Design review of a minibinder against a putative bacterial signal transducing protein

The starting design was an 83-residue helical minibinder. Its target was a putative signal transducing protein from bacteria, and the sequence used may be a single domain of it.

Target sequence: MEKNWIKIFETGDFFRAEMIRQALAEHEIDAVIINKQDSIVHMGPVELFTHENEAAAAQQVIEEMTEEI

Starting design: MSKEKRRLWEKLGKRNGEMLIEISERADRGEKEEAEEEVKQLFRLVKELPHLKRNFIKYVRKNPKKIGKELKKEIKEELKILA

The two are predicted to dock like this:
């Protein structure tokens, strides 16, 4: 079984990416963080990936979380 | 807000509270400067999200004995400001 992982979210804030990954996990959506930030100056992207089949559902979860602000 | 969304925010609040505690423990193990910066970043995120904030504060206040010694005063002060 092959899975294609696509980037669905990008942020400069690791904790925001981790919170979103946790929210996706609660919706049973697997997500992977690739942290490309420099460890000393905390600059650079933190990227979140899901399987392409789950990307639309993941996008909906992210949108609902931002609408609660 | 639906019951499912309410439970999600409760779980996220708990998880972020647990992360705060883990960060505070790293300060006690010699990583104080890095841990302080992470505390600031986490509080910045929590401040932006009202439902996360409420549940985060609830969790951390229920578990004061778990907070590491090095950052306990700073964390208590940040909680007062956040609340």
């Amino acid at each position: 079984m092959e899975k294609n992982w696509i980037k669905i979210f990008e942020t400069g804030d690791f904790f925001r990416a981790e919170m979103i990954r946790q929210a996706l996990a609660e919706h049973e959506i697997d997500a992977v963080i690739i942290n490309k930030q420099d460890s000393i100056v905390h600059m650079g992207p933190v990227e979140l990936f899901t399987h392409e089949n789950e990307a639309a559902a993941a996008q909906q979860v992210i949108e609902e979380m931002t609408e609660e602000i | 807000m639906s019951k499912e969304k309410r439970r999600l925010w409760e779980k996220l609040g708990k998880r972020n509270g647990e992360m705060l505690i883990e960060i505070s423990e790293r300060a006690d193990r010699g990583e104080k400067e890095e841990a302080e910066e992470e505390v600031k970043q986490l509080f910045r995120l929590v401040k932006e999200l009202p439902h996360l904030k409420r549940n985060f504060i609830k969790y951390v206040r229920k578990n004061p004995k778990k907070i590491g010694k090095e950052l306990k005063k700073e964390i208590k002060e940040e909680l007062k400001i956040l609340a």

All structures here were modeled, and every effect on binding is a prediction drawn from them, not a measurement.

The binder's first helix lay along the target helix that runs from F14 to H27. Binder L8 and L12 shared target A23, with L8 also reaching E26 and L12 reaching Q22. Binder M19, I23, E38, Q41, L42 and L45 gathered around target F15, while binder L45 and L49 met the target's M19. Near the target's C-terminus, binder W9 rested against M65 and E68, and binder H51 hydrogen-bonded to E68. Salt bridges joined binder K5 to target E68, binder K11 to target E26, and binder E48 to target R16.

Every change below was made to the binder, and each trial was built on and compared with the incumbent, the best design up to that point.

Trial 1. K5->E/E48->Y ranked far lower than the starting design. K5 in helix 1 had paired with target E68, and E48 in helix 2 with target R16. The variant could not be placed on the target with confidence. Glutamate facing E68 would turn attraction into repulsion, and tyrosine has no charge to offer R16, but the two effects could not be separated.

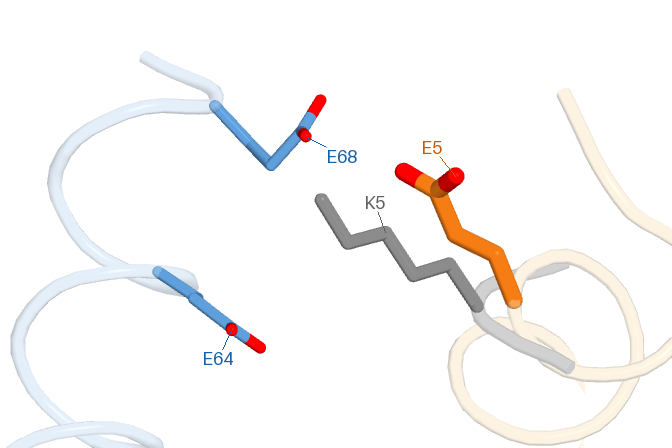
K5->E near target E64 and E68, overlaid on the earlier design's pose, with the old side chain gray, the new one orange and target residues blue. Here and below, any dashes link polar atoms that lie close in one sampled model; the text follows the consensus of the predictions, so the two can differ.

Trial 2. L42->F/L45->K was predicted to bind much more weakly. Both helix 2 leucines had touched target F15, and L45 also reached target R16 and M19. No reliable pose emerged. Lysine would bring a positive charge into a largely nonpolar patch beside an arginine, and a rigid ring at 42 may have crowded F15.

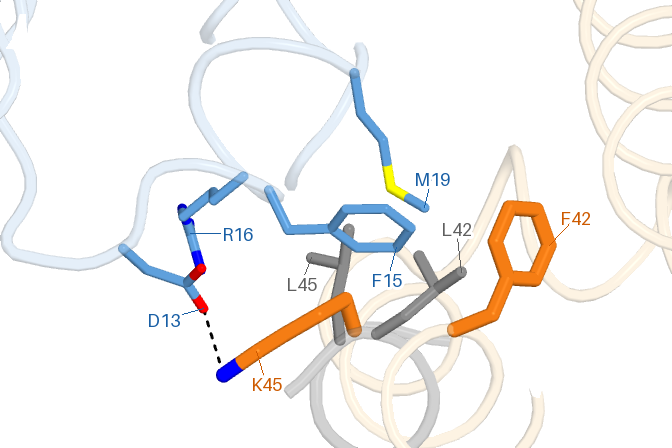
L45->K and L42->F with target D13, F15, R16 and M19.

Trial 3. E37->R/P50->D was far inferior by the score. E37 in helix 2 had only grazed target H42, and P50 at the start of helix 3 had only grazed target I69. The variant's placement was uncertain, and the loss of such faint contacts did not explain so large a drop.

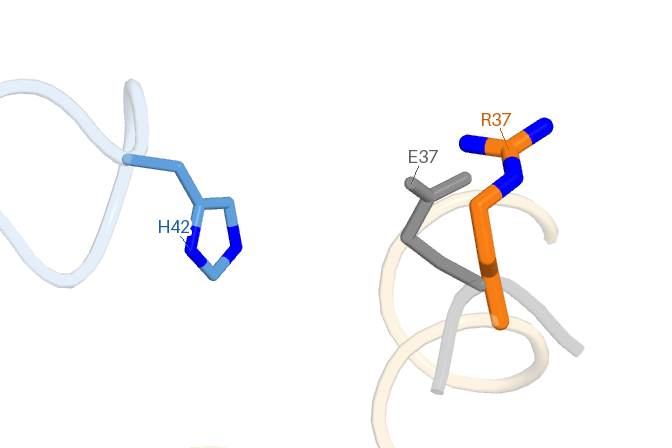
E37->R beside target H42.

Trial 4. K5->R/L45->F ranked higher and became the incumbent. Arginine at 5 kept the salt bridge to target E68, lay against that residue and added a bridge to E64. Phenylalanine at 45 retained the leucine's contacts with target F15, R16 and M19 and extended to D13, although binder E38 drew back from F15. Arginine's broad charged group can span neighboring carboxylates, and a phenyl ring offers more flat surface than leucine, so either change or both could have helped.

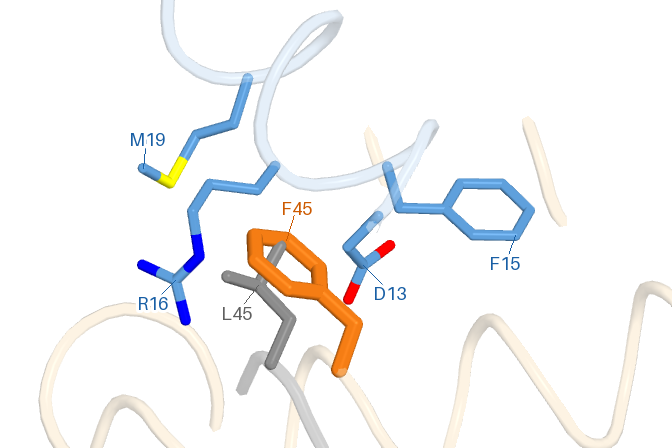
L45->F among target D13, F15, R16 and M19.

Trial 5. With L12->K/L49->I, predicted binding was much weaker. L12 in helix 1 had covered target M19, Q22 and A23, while L49, in the loop after helix 2, touched target M19 and I69. The model found no convincing arrangement. Burying a lysine where L12 sat was the more obvious chemical cost, though isoleucine's different branching might also have disturbed the loop.

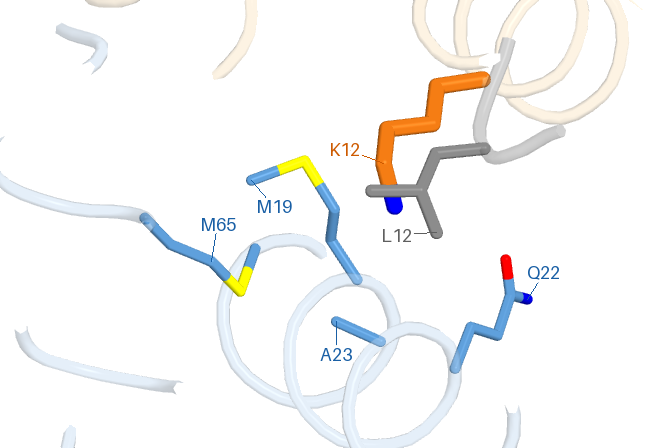
L12->K with target M19, Q22, A23 and M65.

Trial 6. R5->Q/F45->W fell far below the incumbent in rank. Glutamine could not reproduce R5's salt bridges to target E64 and E68, and tryptophan put a larger ring where F45 had fitted against target D13, F15, R16 and M19. With no trustworthy pose to inspect, lost charge and excess bulk both remained plausible causes.

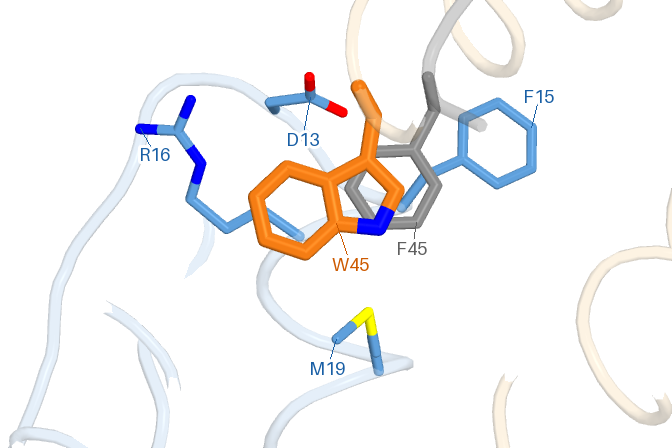
F45->W near target D13, F15, R16 and M19.

Trial 7. The score judged L8->I/E48->P far inferior. L8 in helix 1 had lain against target A23 and E26. E48 had bridged to target R16 while sitting close to the like-charged D13. The complex was not confidently predicted. Proline removes the charge and a backbone hydrogen-bond donor, so it may have distorted the end of helix 2, and isoleucine is somewhat less suited to a helix than leucine.

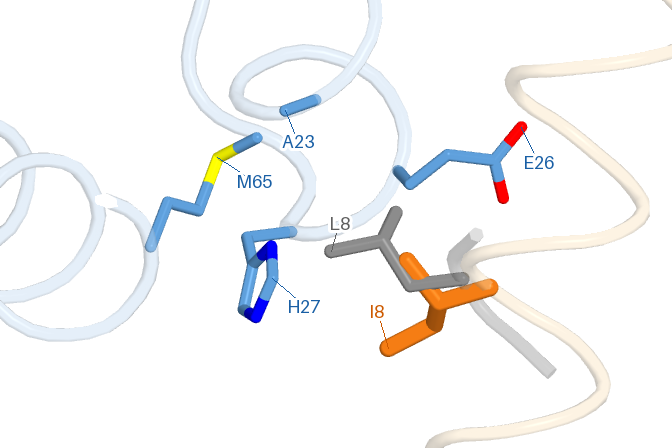
L8->I overlaid on the earlier design's pose, with target A23, E26, H27 and M65.

Trial 8. W9->F/F45->W was expected to bind far more weakly. W9 in helix 1 had touched target M19 and M65 and hydrogen-bonded to E68, a bond that phenylalanine's ring cannot make. The variant had no dependable pose. Tryptophan at 45 had now accompanied two large drops, suggesting that it was too big for the site around target F15 and R16, although it was never tested alone.

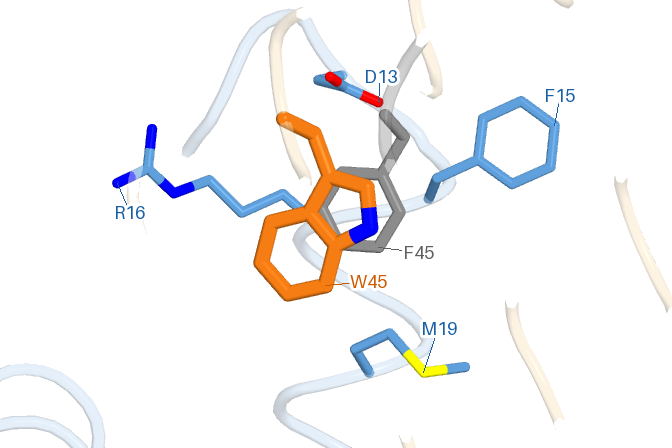
F45->W and the surrounding target residues D13, F15, R16 and M19.

Trial 9. E48->D/L49->W ranked much lower. Aspartate kept the charge at 48 but held no steady contact with the target, apparently being too short to reach R16. Tryptophan at 49 still met target M19 but touched T66 in place of I69. The lost salt bridge, a poor fit of the large ring in the loop, or both could have been responsible.

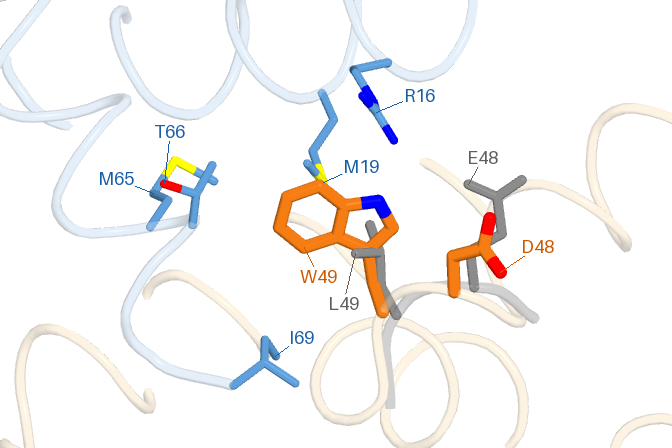
L49->W and E48->D with target R16, M19, M65, T66 and I69.

Trial 10. W9->H/L49->T proved far inferior by the score. Both changes put smaller, more polar side chains where the binder had met target M19, with W9 also covering target M65 and L49 covering I69. The model could not settle on a bound position. Histidine could in principle still hydrogen-bond to target E68, so the loss of nonpolar surface was a reasonable suspect.

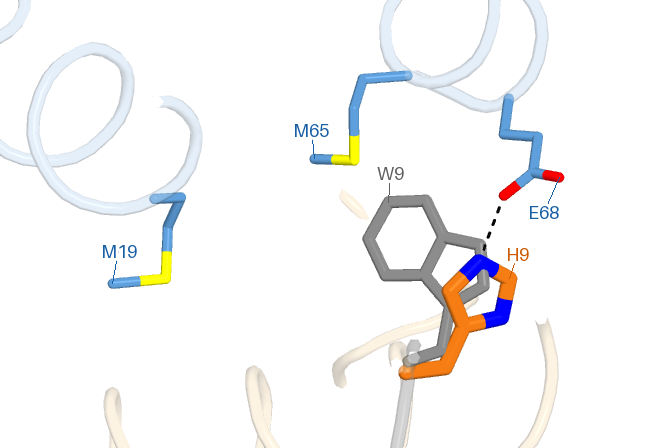
W9->H near target M19, M65 and E68.

Trial 11. For E48->Q/L49->F, the prediction was weaker binding. Glutamine gave up the salt bridge and merely brushed target R16 and I69. Phenylalanine kept the leucine's contacts with target M19 and I69, but binder W9 lost touch with target M65. The ring may have displaced nearby packing, though the missing charge at 48 could also have contributed.

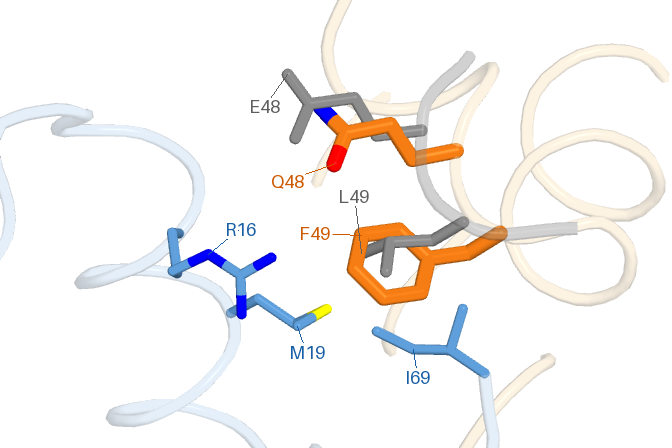
L49->F and E48->Q with target R16, M19 and I69.

Trial 12. E4->R/L42->M was superior by the score, and both changes were carried forward. E4 in helix 1 had made no lasting contact, and arginine there just reached target H27. Methionine at 42 met target F15, as leucine had. These small differences did not clearly explain the gain. A flexible methionine may have fitted the ring better, or the added positive charge may have suited an acidic target.

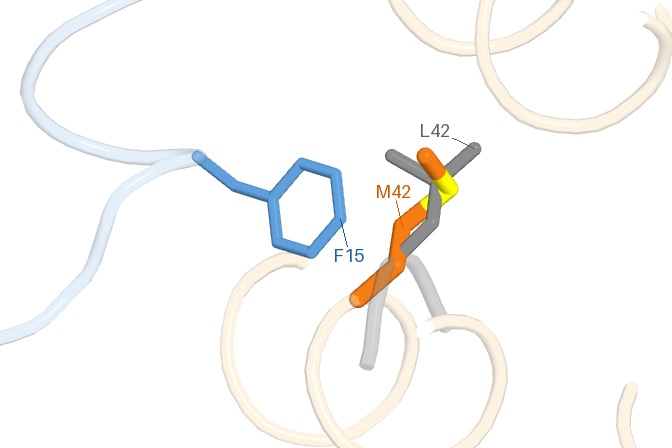
L42->M beside target F15.

Trial 13. R5->W/K11->Q ranked far below the new incumbent. Tryptophan lay against target E64, M65 and E68 but could not keep the arginine's salt bridges. Glutamine at 11, in helix 1, lost the lysine's bridge to target E26 and scarcely reached it. Binder W9 also lost its hydrogen bond to target E68, and binder L12 left target A23. The new aromatic contact seemed a poor exchange for charge pairing and the original fit of helix 1.

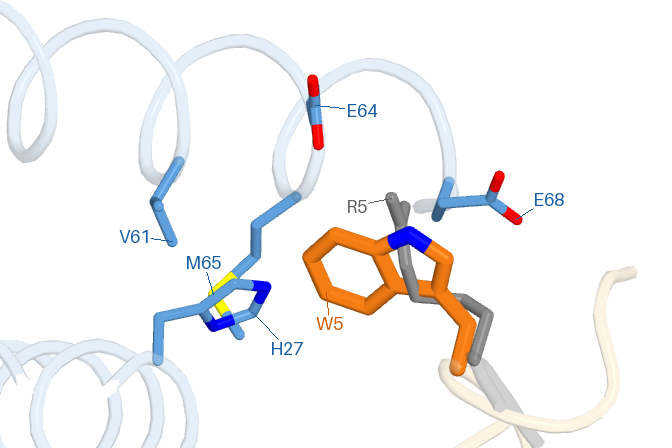
R5->W with target H27, V61, E64, M65 and E68.

Trial 14. E38->A/F45->L was predicted to bind much less tightly. Alanine in helix 2 settled against target F15 and I40, where glutamate had only skimmed F15, and binder I23 also gained I40. Leucine at 45 kept target F15 and R16 but gave up D13 and M19, and binder W9 lost target M19 as well. Thinner coverage of that methionine was a plausible cause, consistent with trial 4, though the alanine may have shifted the binder too.

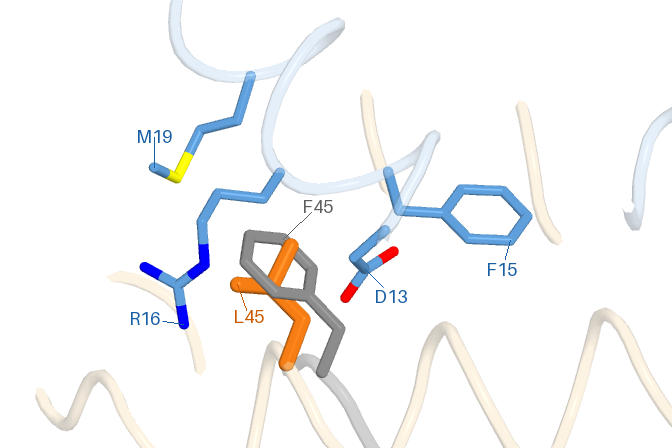
F45->L with target D13, F15, R16 and M19.

Trial 15. M19->F/E48->K came out far inferior by the score. The binder's M19, in helix 1, had rested against target E18, and E48 had paired with target R16. No pose could be trusted. Lysine would face R16 with a like charge, and phenylalanine may have been too rigid to take the methionine's place.

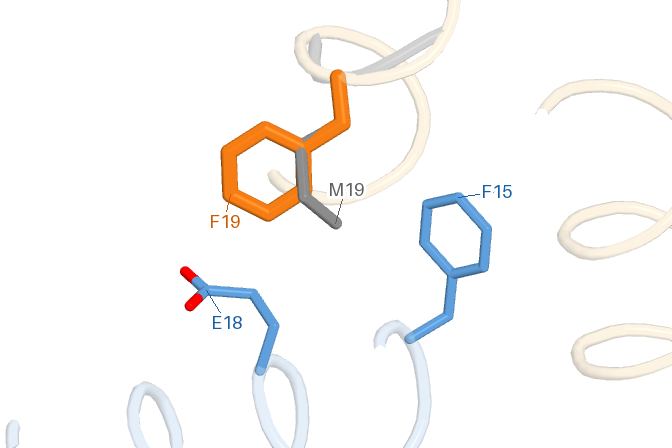
Binder M19->F overlaid on the earlier design's pose, near target F15 and E18.

Trial 16. R5->M/L8->R dropped far in rank. Methionine stayed against target E64 and E68 without the salt bridges. Arginine at 8 bridged to target E26 and E64, hydrogen-bonded to H27 and touched M65, and binder R4 gained a bridge to E64. However, target A23 lost contact with both position 8 and binder L12. Exposed salt bridges compete with water, and the new ones apparently did not repay the lost nonpolar cover and the bridges given up at 5.

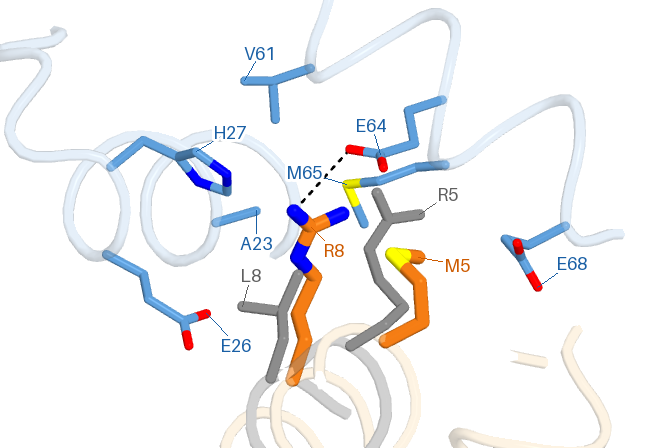
L8->R and R5->M with target A23, E26, H27, V61, E64, M65 and E68.

Trial 17. Modeled binding was far weaker for E38->I/L52->F. E38 had been at the fringe of target F15, and L52 in helix 3 at the fringe of target M19. The variant could not be positioned reliably. The old contacts offered little explanation, though the new side chains may have crowded the interface or the binder's own core.

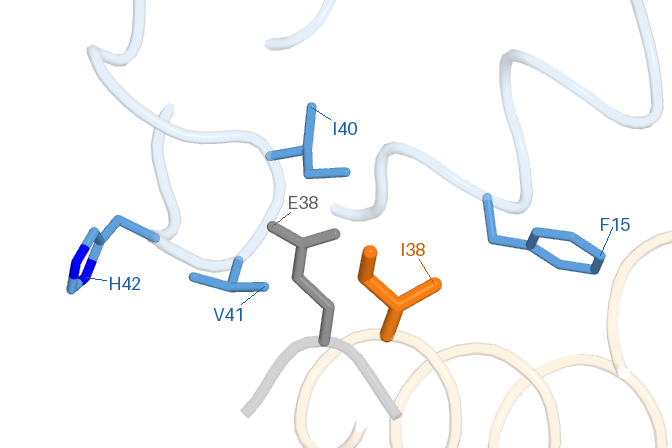
E38->I near target F15, I40, V41 and H42.

Trial 18. E34->K/E48->Q ranked about level with the incumbent, which was retained. Lysine at 34, in helix 2, lost the glutamate's faint contact with target S39. Glutamine at 48 replaced the salt bridge to target R16 with a hydrogen bond. This suggested that a neutral partner of the same length could serve R16, and that L49->F was the likelier liability in trial 11, although the two trials began from different incumbents.

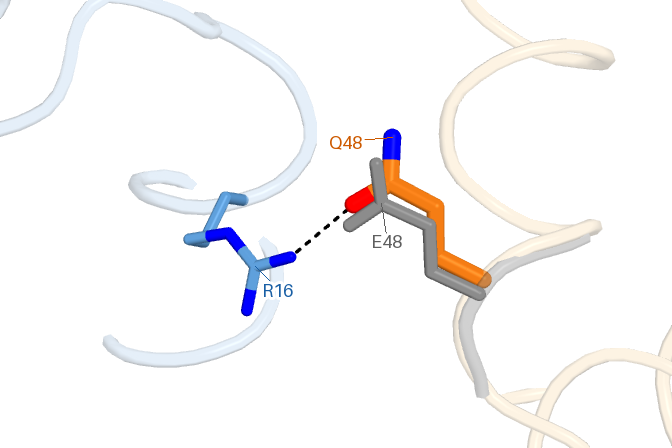
E48->Q beside target R16.

Trial 19. N16->L/E37->W was predicted to bind more tightly and became the incumbent. N16 in helix 1 had no stable target contact, whereas leucine reached target F15 and M19. Tryptophan at 37 lay against target H42, as glutamate by then did, but offered it an aromatic face. Binder R15 and L52 gained contact with target M19, and binder M19 with target F14. In exchange, binder R5 lost its bridge to target E64 and its packing against E68, and binder W9 left target M19. Fuller burial of the target's nonpolar patch probably outweighed those losses, though neither change was isolated.

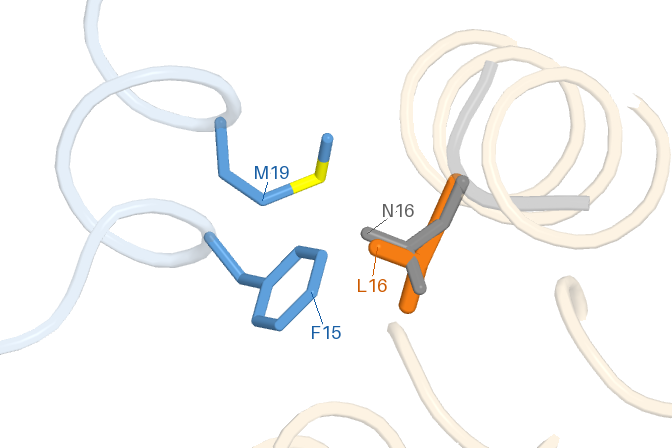
N16->L with target F15 and M19.

The design from trial 19 was the best overall. It carried E4->R/K5->R/N16->L/E37->W/L42->M/L45->F, ranked far higher than the start and had a confidently predicted interface.

Final design: MSKRRRRLWEKLGKRLGEMLIEISERADRGEKEEAEWEVKQMFRFVKELPHLKRNFIKYVRKNPKKIGKELKKEIKEELKILA

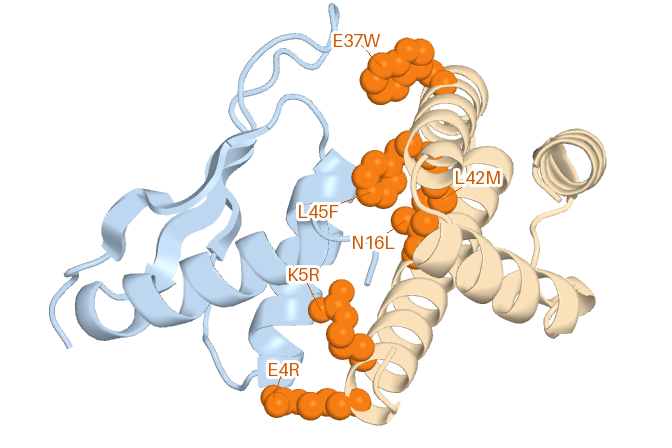
The final complex, with the target pale blue, the binder pale orange and side chains that differ from the start as orange spheres.

The predictions favored a binder that enclosed target F15 and M19 in nonpolar side chains. In the final model, binder L16 and F45 touched both, binder M19, I23 and M42 joined them around F15, and binder L52 met the target's M19. Further along, binder L8 and L12 covered target A23, and binder W9 met target M65. Polar pairs lined the edges, with binder K11 bridging to target E26 and binder R15 to target E18. Target H42 had an aromatic neighbor in binder W37 and a hydrogen bond from binder E34.

The predictions also favored a positive residue at binder position 5, glutamate or glutamine at 48 and leucine at 49, although none of these was among the final model's main contacts. They weighed against charges at 8, 12 or 45, smaller rings at 9, tryptophan at 45, proline or lysine at 48, and trading nonpolar cover for exposed salt bridges. Because every trial paired two changes, these preferences remained inferences, strongest where several trials agreed.